# Minibinder variants against a thioesterase domain-containing protein

The target was a thioesterase domain-containing protein from Alphaproteobacteria.

Target sequence: MTEDELQKLLEKTLPATDQYGLFVEECQDQDVRLRFSLAAGAAWSMPALLSLIDTALRAAAGLEARLTHLNLTVLKPAQAADVLALSRVIRRDGDSIHAEAWLFSHTAIDPMLHATASLRRLFPG

Starting binder sequence: HSEIIIEELNINLREDPPGEDPDKNVVTLKFEVKLKDDDGVFTLSIELVGLRVPDDTPLAEIFRQALAVVKERVANS

Predicted starting complex, target first:
Amino acid sequence: MTEDELQKLLEKTLPATDQYGLFVEECQDQDVRLRFSLAAGAAWSMPALLSLIDTALRAAAGLEARLTHLNLTVLKPAQAADVLALSRVIRRDGDSIHAEAWLFSHTAIDPMLHATASLRRLFPG
Amino acid sequence: HSEIIIEELNINLREDPPGEDPDKNVVTLKFEVKLKDDDGVFTLSIELVGLRVPDDTPLAEIFRQALAVVKERVANS
């Protein structure tokens, strides 16, 4: 899947918001880099950061995956700046998916949030 | 001057038990919060068990609902 294809898939699947923009900078297999642009005068709230984490985890794990567990650690306060998200699948074991995501303010130097997750692939129904 | 800092958040989502609404998840949500002021650093751990949400509820909304429940319980104590 190309960055452009993932971009279109995420735009189709995710609810629209005027609080931030989304851009797929790179995707290779199950490793994804996203940039979230912050609208002028806006600030990152915890609900917004959770939306970014969910997007990043599902971009790597597959949008059909359902989250079953999340652990999120806040390392630093979010700055009023773009957020860079790096996410990857750690392991696939049958229908179970283990993934992680890192969020950085602006550049990938010093992370502000780290998340680990367990996801389950939805059964065809 | 007090600061309230969320340091860690843990969320577990489970399908409803049999005989309940099958389109809902039961959520356990645990917050680790640090309070910082001139007198020191204090840690709070808050756990909300049994929040029921539709199974397609976004994490942001789960968090907002969890906070609303906590605020309501504190206000009524």
């Amino acid at each position: 899947m190309t960055e452009d294809e993932l971009q279109k898939l995420l735009e189709k699947t995710l609810p629209a918001t005027d609080q931030y923009g989304l851009f797929v900078e790179e995707c290779q297999d199950q490793d994804v880099r996203l940039r979230f642009s912050l609208a002028a005068g806006a600030a990152w709230s915890m609900p917004a950061l959770l939306s970014l984490i969910d997007t990043a985890l599902r971009a790597a794990a597959g949008l059909e995956a359902r989250l079953t567990h999340l652990n999120l650690t806040v390392l630093k306060p979010a700055q009023a700046a773009d957020v860079l998200a790096l996410s990857r699948v750690i392991r696939r074991d049958g229908d179970s998916i283990h993934a992680e995501a890192w969020l950085f303010s602006h550049t990938a130097i010093d992370p502000m949030l780290h998340a680990t997750a367990s996801l389950r692939r939805l059964f065809p129904g | 001057h007090s600061e309230i800092i969320i340091e860690e958040l843990n969320i577990n989502l489970r399908e409803d038990p049999p005989g309940e609404d099958p389109d809902k998840n039961v959520v356990t949500l645990k917050f680790e919060v640090k309070l910082k002021d001139d007198d020191g650093v204090f840690t709070l751990s808050i756990e909300l068990v049994g929040l029921r949400v539709p199974d397609d509820t976004p994490l942001a909304e789960i968090f907002r609902q969890a906070l609303a429940v906590v605020k309501e319980r504190v206000a009524n104590s």

All structures and effects on binding were computed, not measured.

## The binder's first strand

The first variant combined I11L and N12Q. Binder Ile11 had packed against target Leu70 and shared a backbone hydrogen bond with it, while Asn12 touched target His69. The pair was predicted to weaken binding greatly. Gln12 still touched His69, but Leu11 kept only the backbone bond, so lost packing may have contributed.

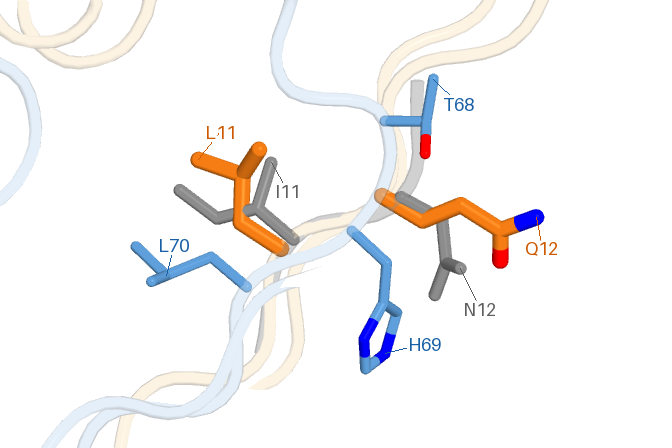
I11L and N12Q near target Thr68, His69 and Leu70, with old side chains gray, new ones orange and target residues blue. Each close-up shows one of several predicted models, with close polar atoms joined by dashes; the description keeps to bonds found in a majority of the models.

L9K replaced a leucine that lay against target Leu50 and paired with the backbone of target Leu72. Predicted binding was far weaker, and the binder could not be placed reliably. In the starting arrangement, lysine would probably have pushed a charge against a hydrophobic surface.

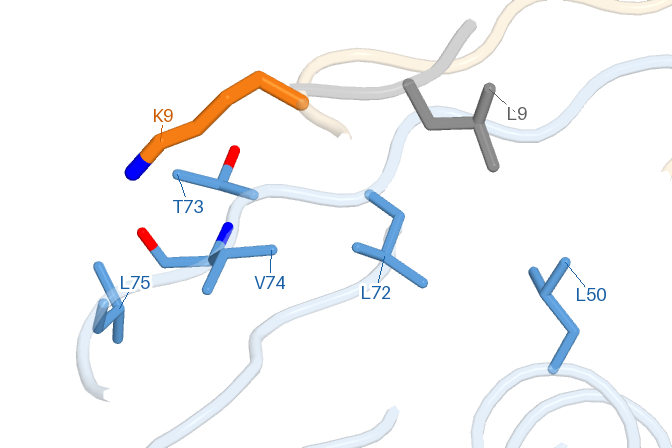
L9K, laid onto the earlier pose, with target Leu50, Leu72, Thr73, Val74 and Leu75.

E8I removed a glutamate that touched and hydrogen-bonded to target Asn71. Binding was predicted to stay about level, and the mutation was not kept. Ile8 met target Met46, and the binder shifted so that its Leu9 replaced Glu7 as the backbone partner of target Val74. Gains and losses may have cancelled.

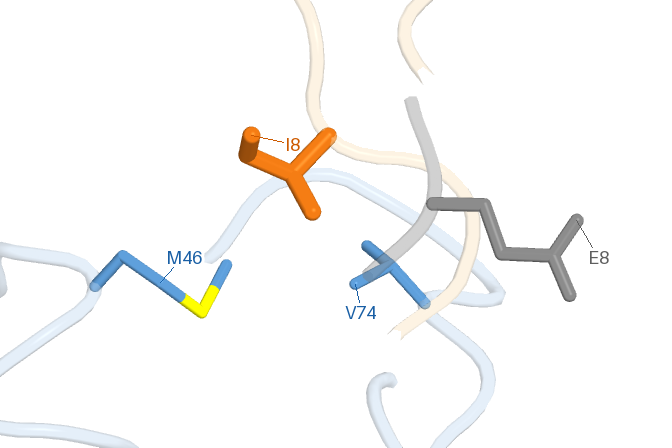
E8I with target Met46 and Val74, the old binder laid onto the new pose.

I11L alone changed the isoleucine resting on target Leu70. It was predicted to weaken binding. The backbone bond survived, but the packing was lost, as was that of binder Leu9 against target Leu50. Isoleucine's β-branched shape probably suited this strand position better, and the larger loss in the double variant suggested a further cost from N12Q.

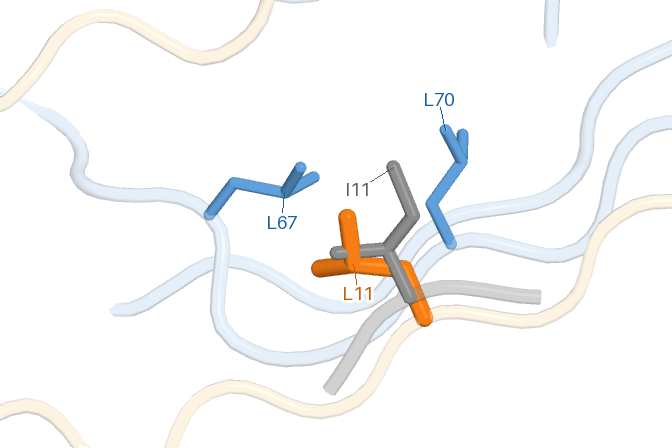
I11L with target Leu67 and Leu70.

## The binder's loops

D16P and D55K replaced loop aspartates that had no persistent contact with the target. Together they were predicted to strengthen binding, and this became the best design so far. Pro16 made no lasting contact, the Lys55 backbone hydrogen-bonded to target Arg66, and binder Glu15 lost its salt bridge to that arginine. The new bond or a stiffer proline loop may have helped, but neither mutation was tested alone.

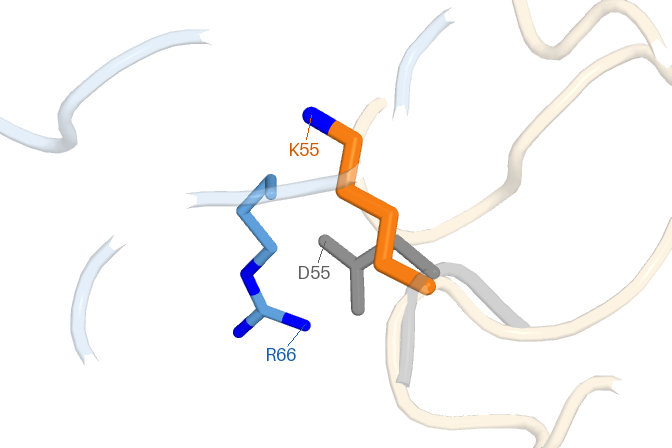
D55K with target Arg66.

## The strand and helix facing target Met46, Leu50 and Leu70

E8L replaced the glutamate hydrogen-bonded to target Asn71. It was predicted to strengthen binding and joined D16P and D55K in the best design so far. Leu8 nestled against target Met46, Leu50 and Val74, and the strand pairing slid by two residues. Binder Leu9 left target Leu50 and paired with Val74, while binder Asn10 gained hydrogen bonds to target Thr73 and the Leu72 backbone. Covering the hydrophobic patch probably stabilized this new register.

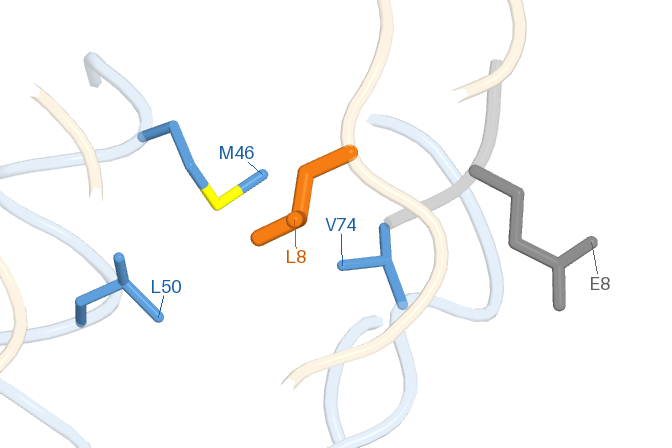
E8L with target Met46, Leu50 and Val74, the old binder laid onto the new pose.

L13H and L59F changed two neighbors of target Leu70: binder Leu13 paired with its backbone, and Leu59 touched it from the helix. The variant was predicted to weaken binding. His13 kept the backbone bond and touched target Leu67, and Phe59 reached target Leu50, Asp54, Leu67 and Leu70, but binder Asp56 stopped packing against target Arg66. A polar histidine or a crowded phenylalanine could have been responsible.

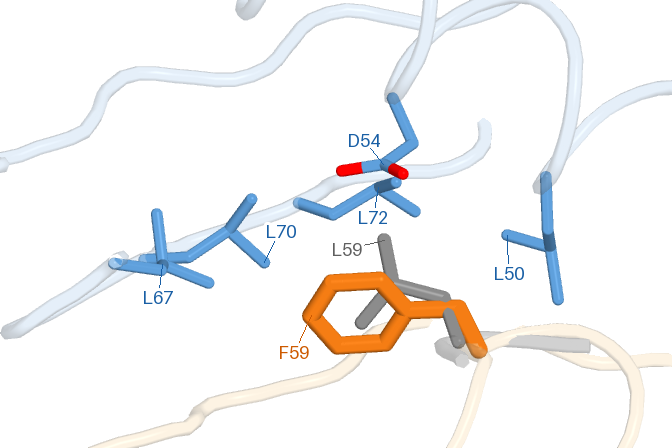
L59F with target Leu50, Asp54, Leu67, Leu70 and Leu72.

L8N put an amide in place of the leucine covering target Met46, Leu50 and Val74. Predicted binding weakened. Asn8 hydrogen-bonded to target Asn71, Thr73 and the Leu72 backbone, and the strand slipped back to its earlier register. These polar bonds apparently did not repay the lost hydrophobic burial.

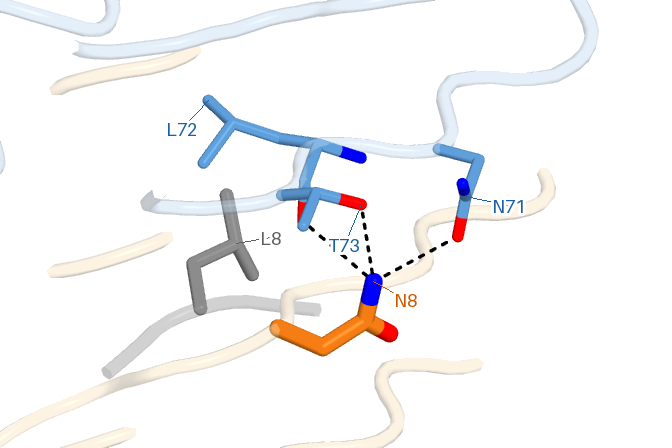
L8N with target Asn71, Leu72 and Thr73, the old binder laid onto the new pose.

L9R and L59I altered the leucines that paired with target Val74 and touched target Leu70, respectively. Little change in binding was predicted, so neither was kept. Arg9 retained the backbone bond, and Ile59 contacted target Leu50, Asp54, Leu67 and Leu70. The wider contact brought no evident gain in this combination.

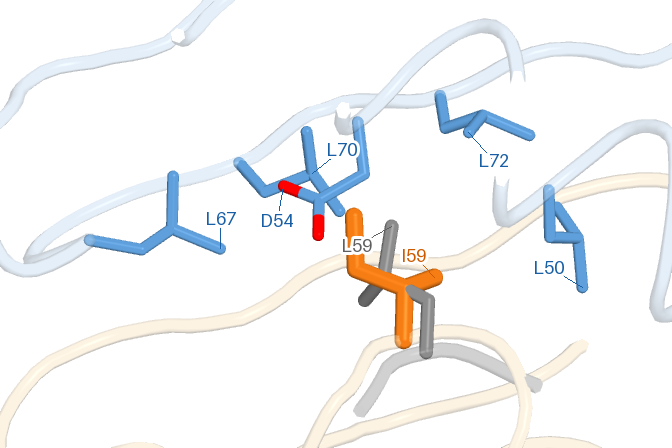
L59I with target Leu50, Asp54, Leu67, Leu70 and Leu72.

L8M exchanged the leucine on target Met46, Leu50 and Val74 for a more flexible side chain. Predicted binding held steady, and leucine stayed. Met8 packed only against Met46, suggesting that hydrophobic character mattered more than the full set of contacts.

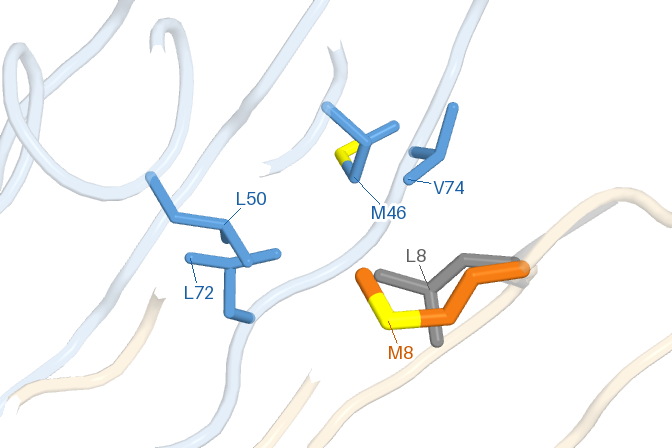
L8M with target Met46, Leu50, Leu72 and Val74.

A60S added a hydroxyl to the helix alanine resting on target Pro47. It was predicted to make little difference and was set aside. Ser60 kept the contact, probably because it was still small enough to fit.

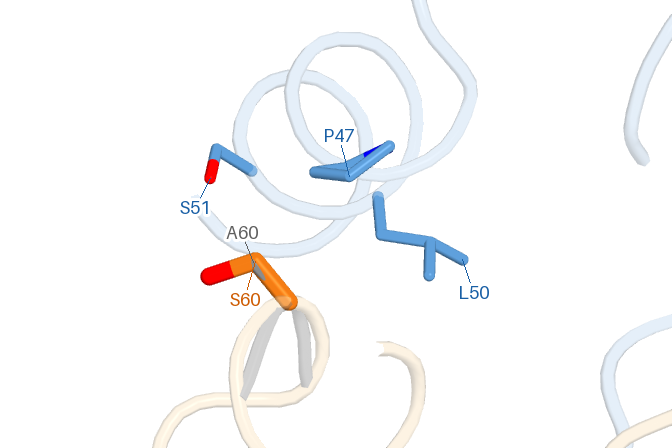
A60S with target Pro47, Leu50 and Ser51.

L13V and L59K again changed the strand and helix leucines that met target Leu70. This pair was predicted to weaken binding sharply. The binder took a different pose in which neither new residue held a lasting contact with the target. A charge beside Leu70 was a plausible cause, although the valine's share could not be separated.

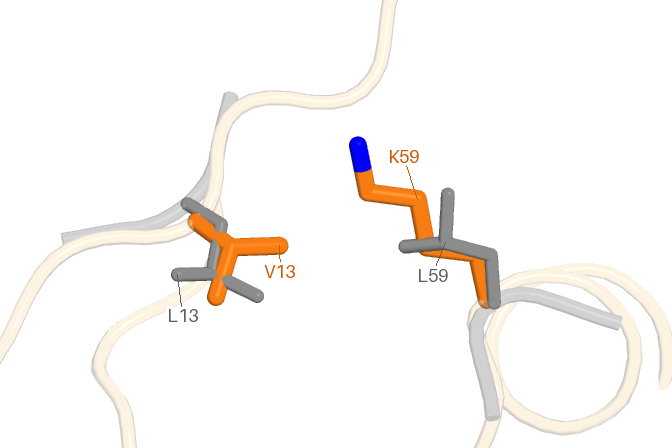
L13V and L59K, with the old binder laid onto the new pose.

## The strand's ends and the contacts with target Pro47 and Arg66

E15Q neutralized a loop glutamate that formed a salt bridge with target Arg120 and met target Thr68 through packing and a backbone bond. Predicted binding was essentially unchanged, and glutamate was retained. Gln15 kept only the packing, while binder Leu13 gained contact with target His69. The salt bridge therefore seemed dispensable.

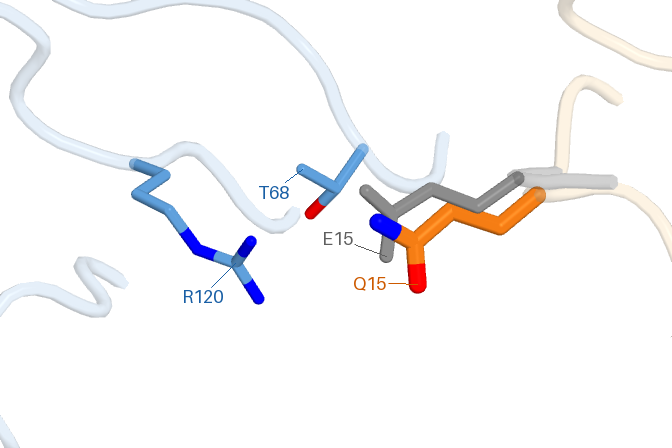
E15Q with target Thr68 and Arg120.

L8F placed an aromatic ring where leucine touched target Met46, Leu50 and Val74. The variant was predicted to bind about as well and was not adopted. Phe8 contacted Met46 and Val74, while binder Ile11 traded packing against target Leu50 for Leu72. The patch apparently accommodated a larger hydrophobic group.

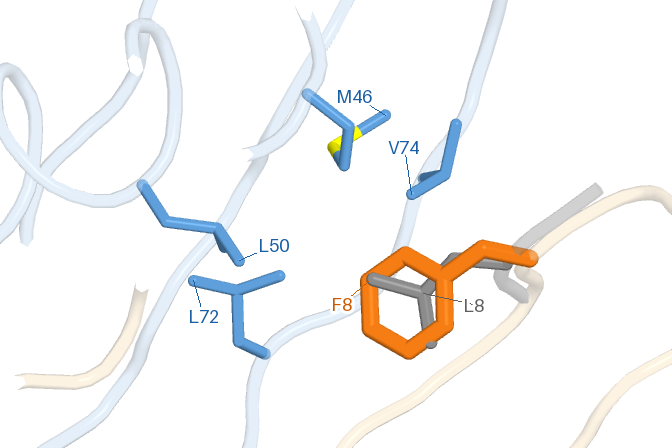
L8F with target Met46, Leu50, Leu72 and Val74.

A60L enlarged the alanine beside target Pro47. It left predicted binding about the same, so alanine remained. Leu60 still touched Pro47, suggesting spare room but little to gain from filling it.

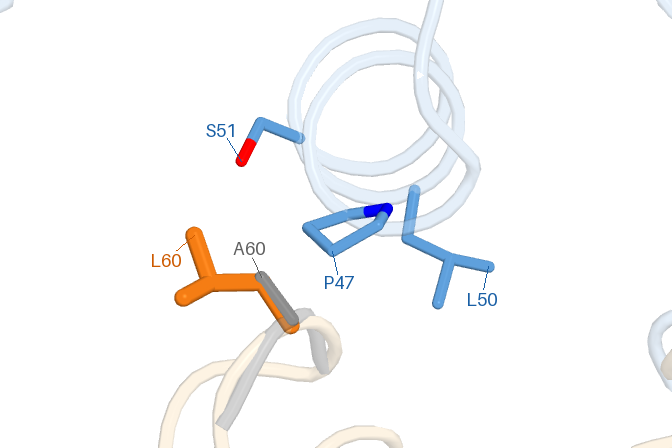
A60L with target Pro47, Leu50 and Ser51.

L9V shortened the leucine whose backbone paired with target Val74. No real change in binding was predicted, and the mutation was dropped. Val9 made the same bond, which presumably needed no particular side chain.

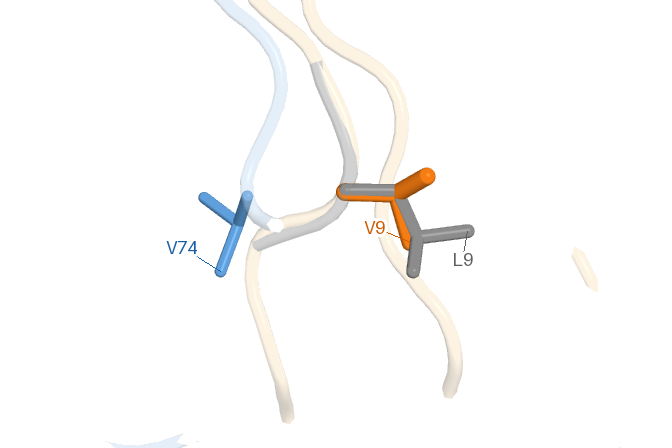
L9V with target Val74.

R14Q and D56E changed an arginine lying against target His69 and an aspartate that touched and formed a salt bridge with target Arg66. The predicted effect on binding was neutral, and neither was carried forward. Gln14 only grazed target Thr68 and His69, while Glu56 preserved both interactions with Arg66, probably because it kept the negative charge.

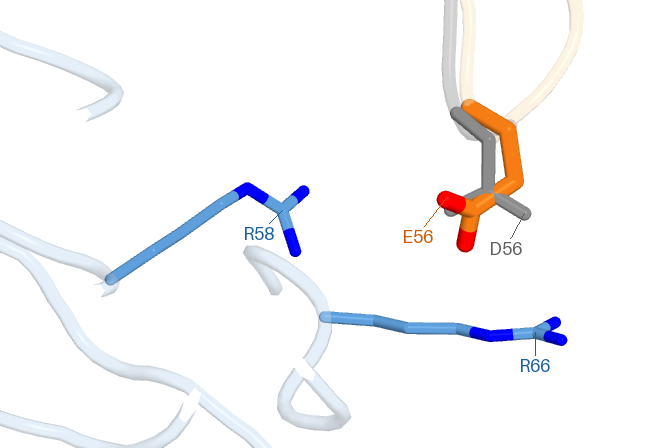
D56E with target Arg58 and Arg66.

R64E reversed the charge of a helix residue touching target Pro47. Predicted binding hardly moved, and arginine stayed. Glu64 also touched the proline, so this contact seemed indifferent to charge.

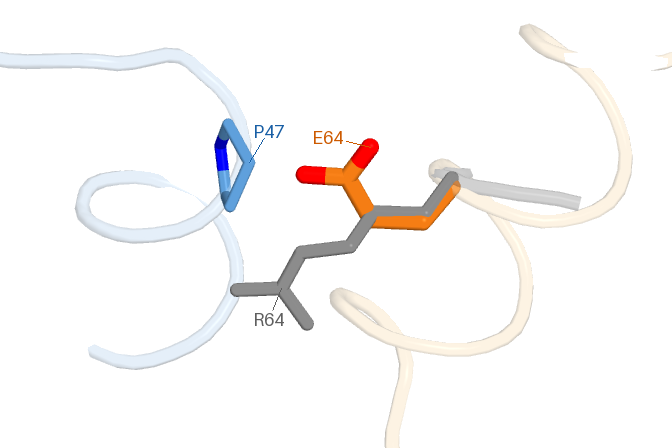
R64E with target Pro47.

L9K was tried again, now on a leucine that met the target only through its backbone bond to Val74. Binding was predicted to be about equal to that of the best design so far, and the mutation was not kept. Lys9 preserved the bond. The shifted register had taken position 9 away from target Leu50, which probably explained why a mutation so costly in the starting design was now tolerated.

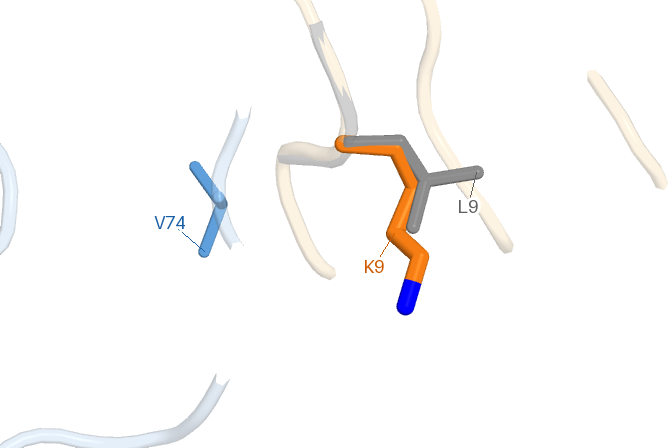
L9K with target Val74.

## The whole interface

The best design overall carried E8L, D16P and D55K. It was predicted to bind far more strongly than the starting design, with a confidently modelled interface.

Final binder sequence: HSEIIIELLNINLREPPPGEDPDKNVVTLKFEVKLKDDDGVFTLSIELVGLRVPKDTPLAEIFRQALAVVKERVANS

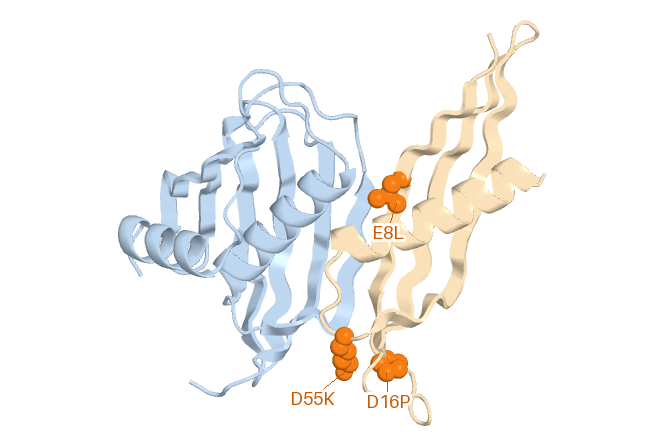
The final complex, with the target pale blue, the binder pale orange and the side chains changed by E8L, D16P and D55K as orange spheres.

The predictions favored a binder strand whose positions 9, 11, 13 and 15 paired with the backbone of target Val74, Leu72, Leu70 and Thr68, with binder Asn10 adding hydrogen bonds. They also favored a hydrophobic side chain at binder position 8, facing target Met46. Leucine, methionine and phenylalanine served similarly there. Isoleucine gave no gain in the starting design, a difference the contacts did not fully explain.

Isoleucine was preferred to leucine at binder position 11, though they were compared only in the original register. On the helix, the favored design had an aliphatic residue at position 59 against target Leu70, and Phe63, never varied, against target Met46, Pro47 and Leu50. In the loops, Pro16 and Lys55 were favored as a pair, and either acid at position 56 could meet target Arg66. Binder positions 9, 14, 15, 60 and 64 tolerated the mutations tried in the final register.

The predictions argued against a polar residue at binder position 8, a charge facing target Leu50, and the paired replacement of binder Leu13 and Leu59 with histidine and phenylalanine or with valine and lysine.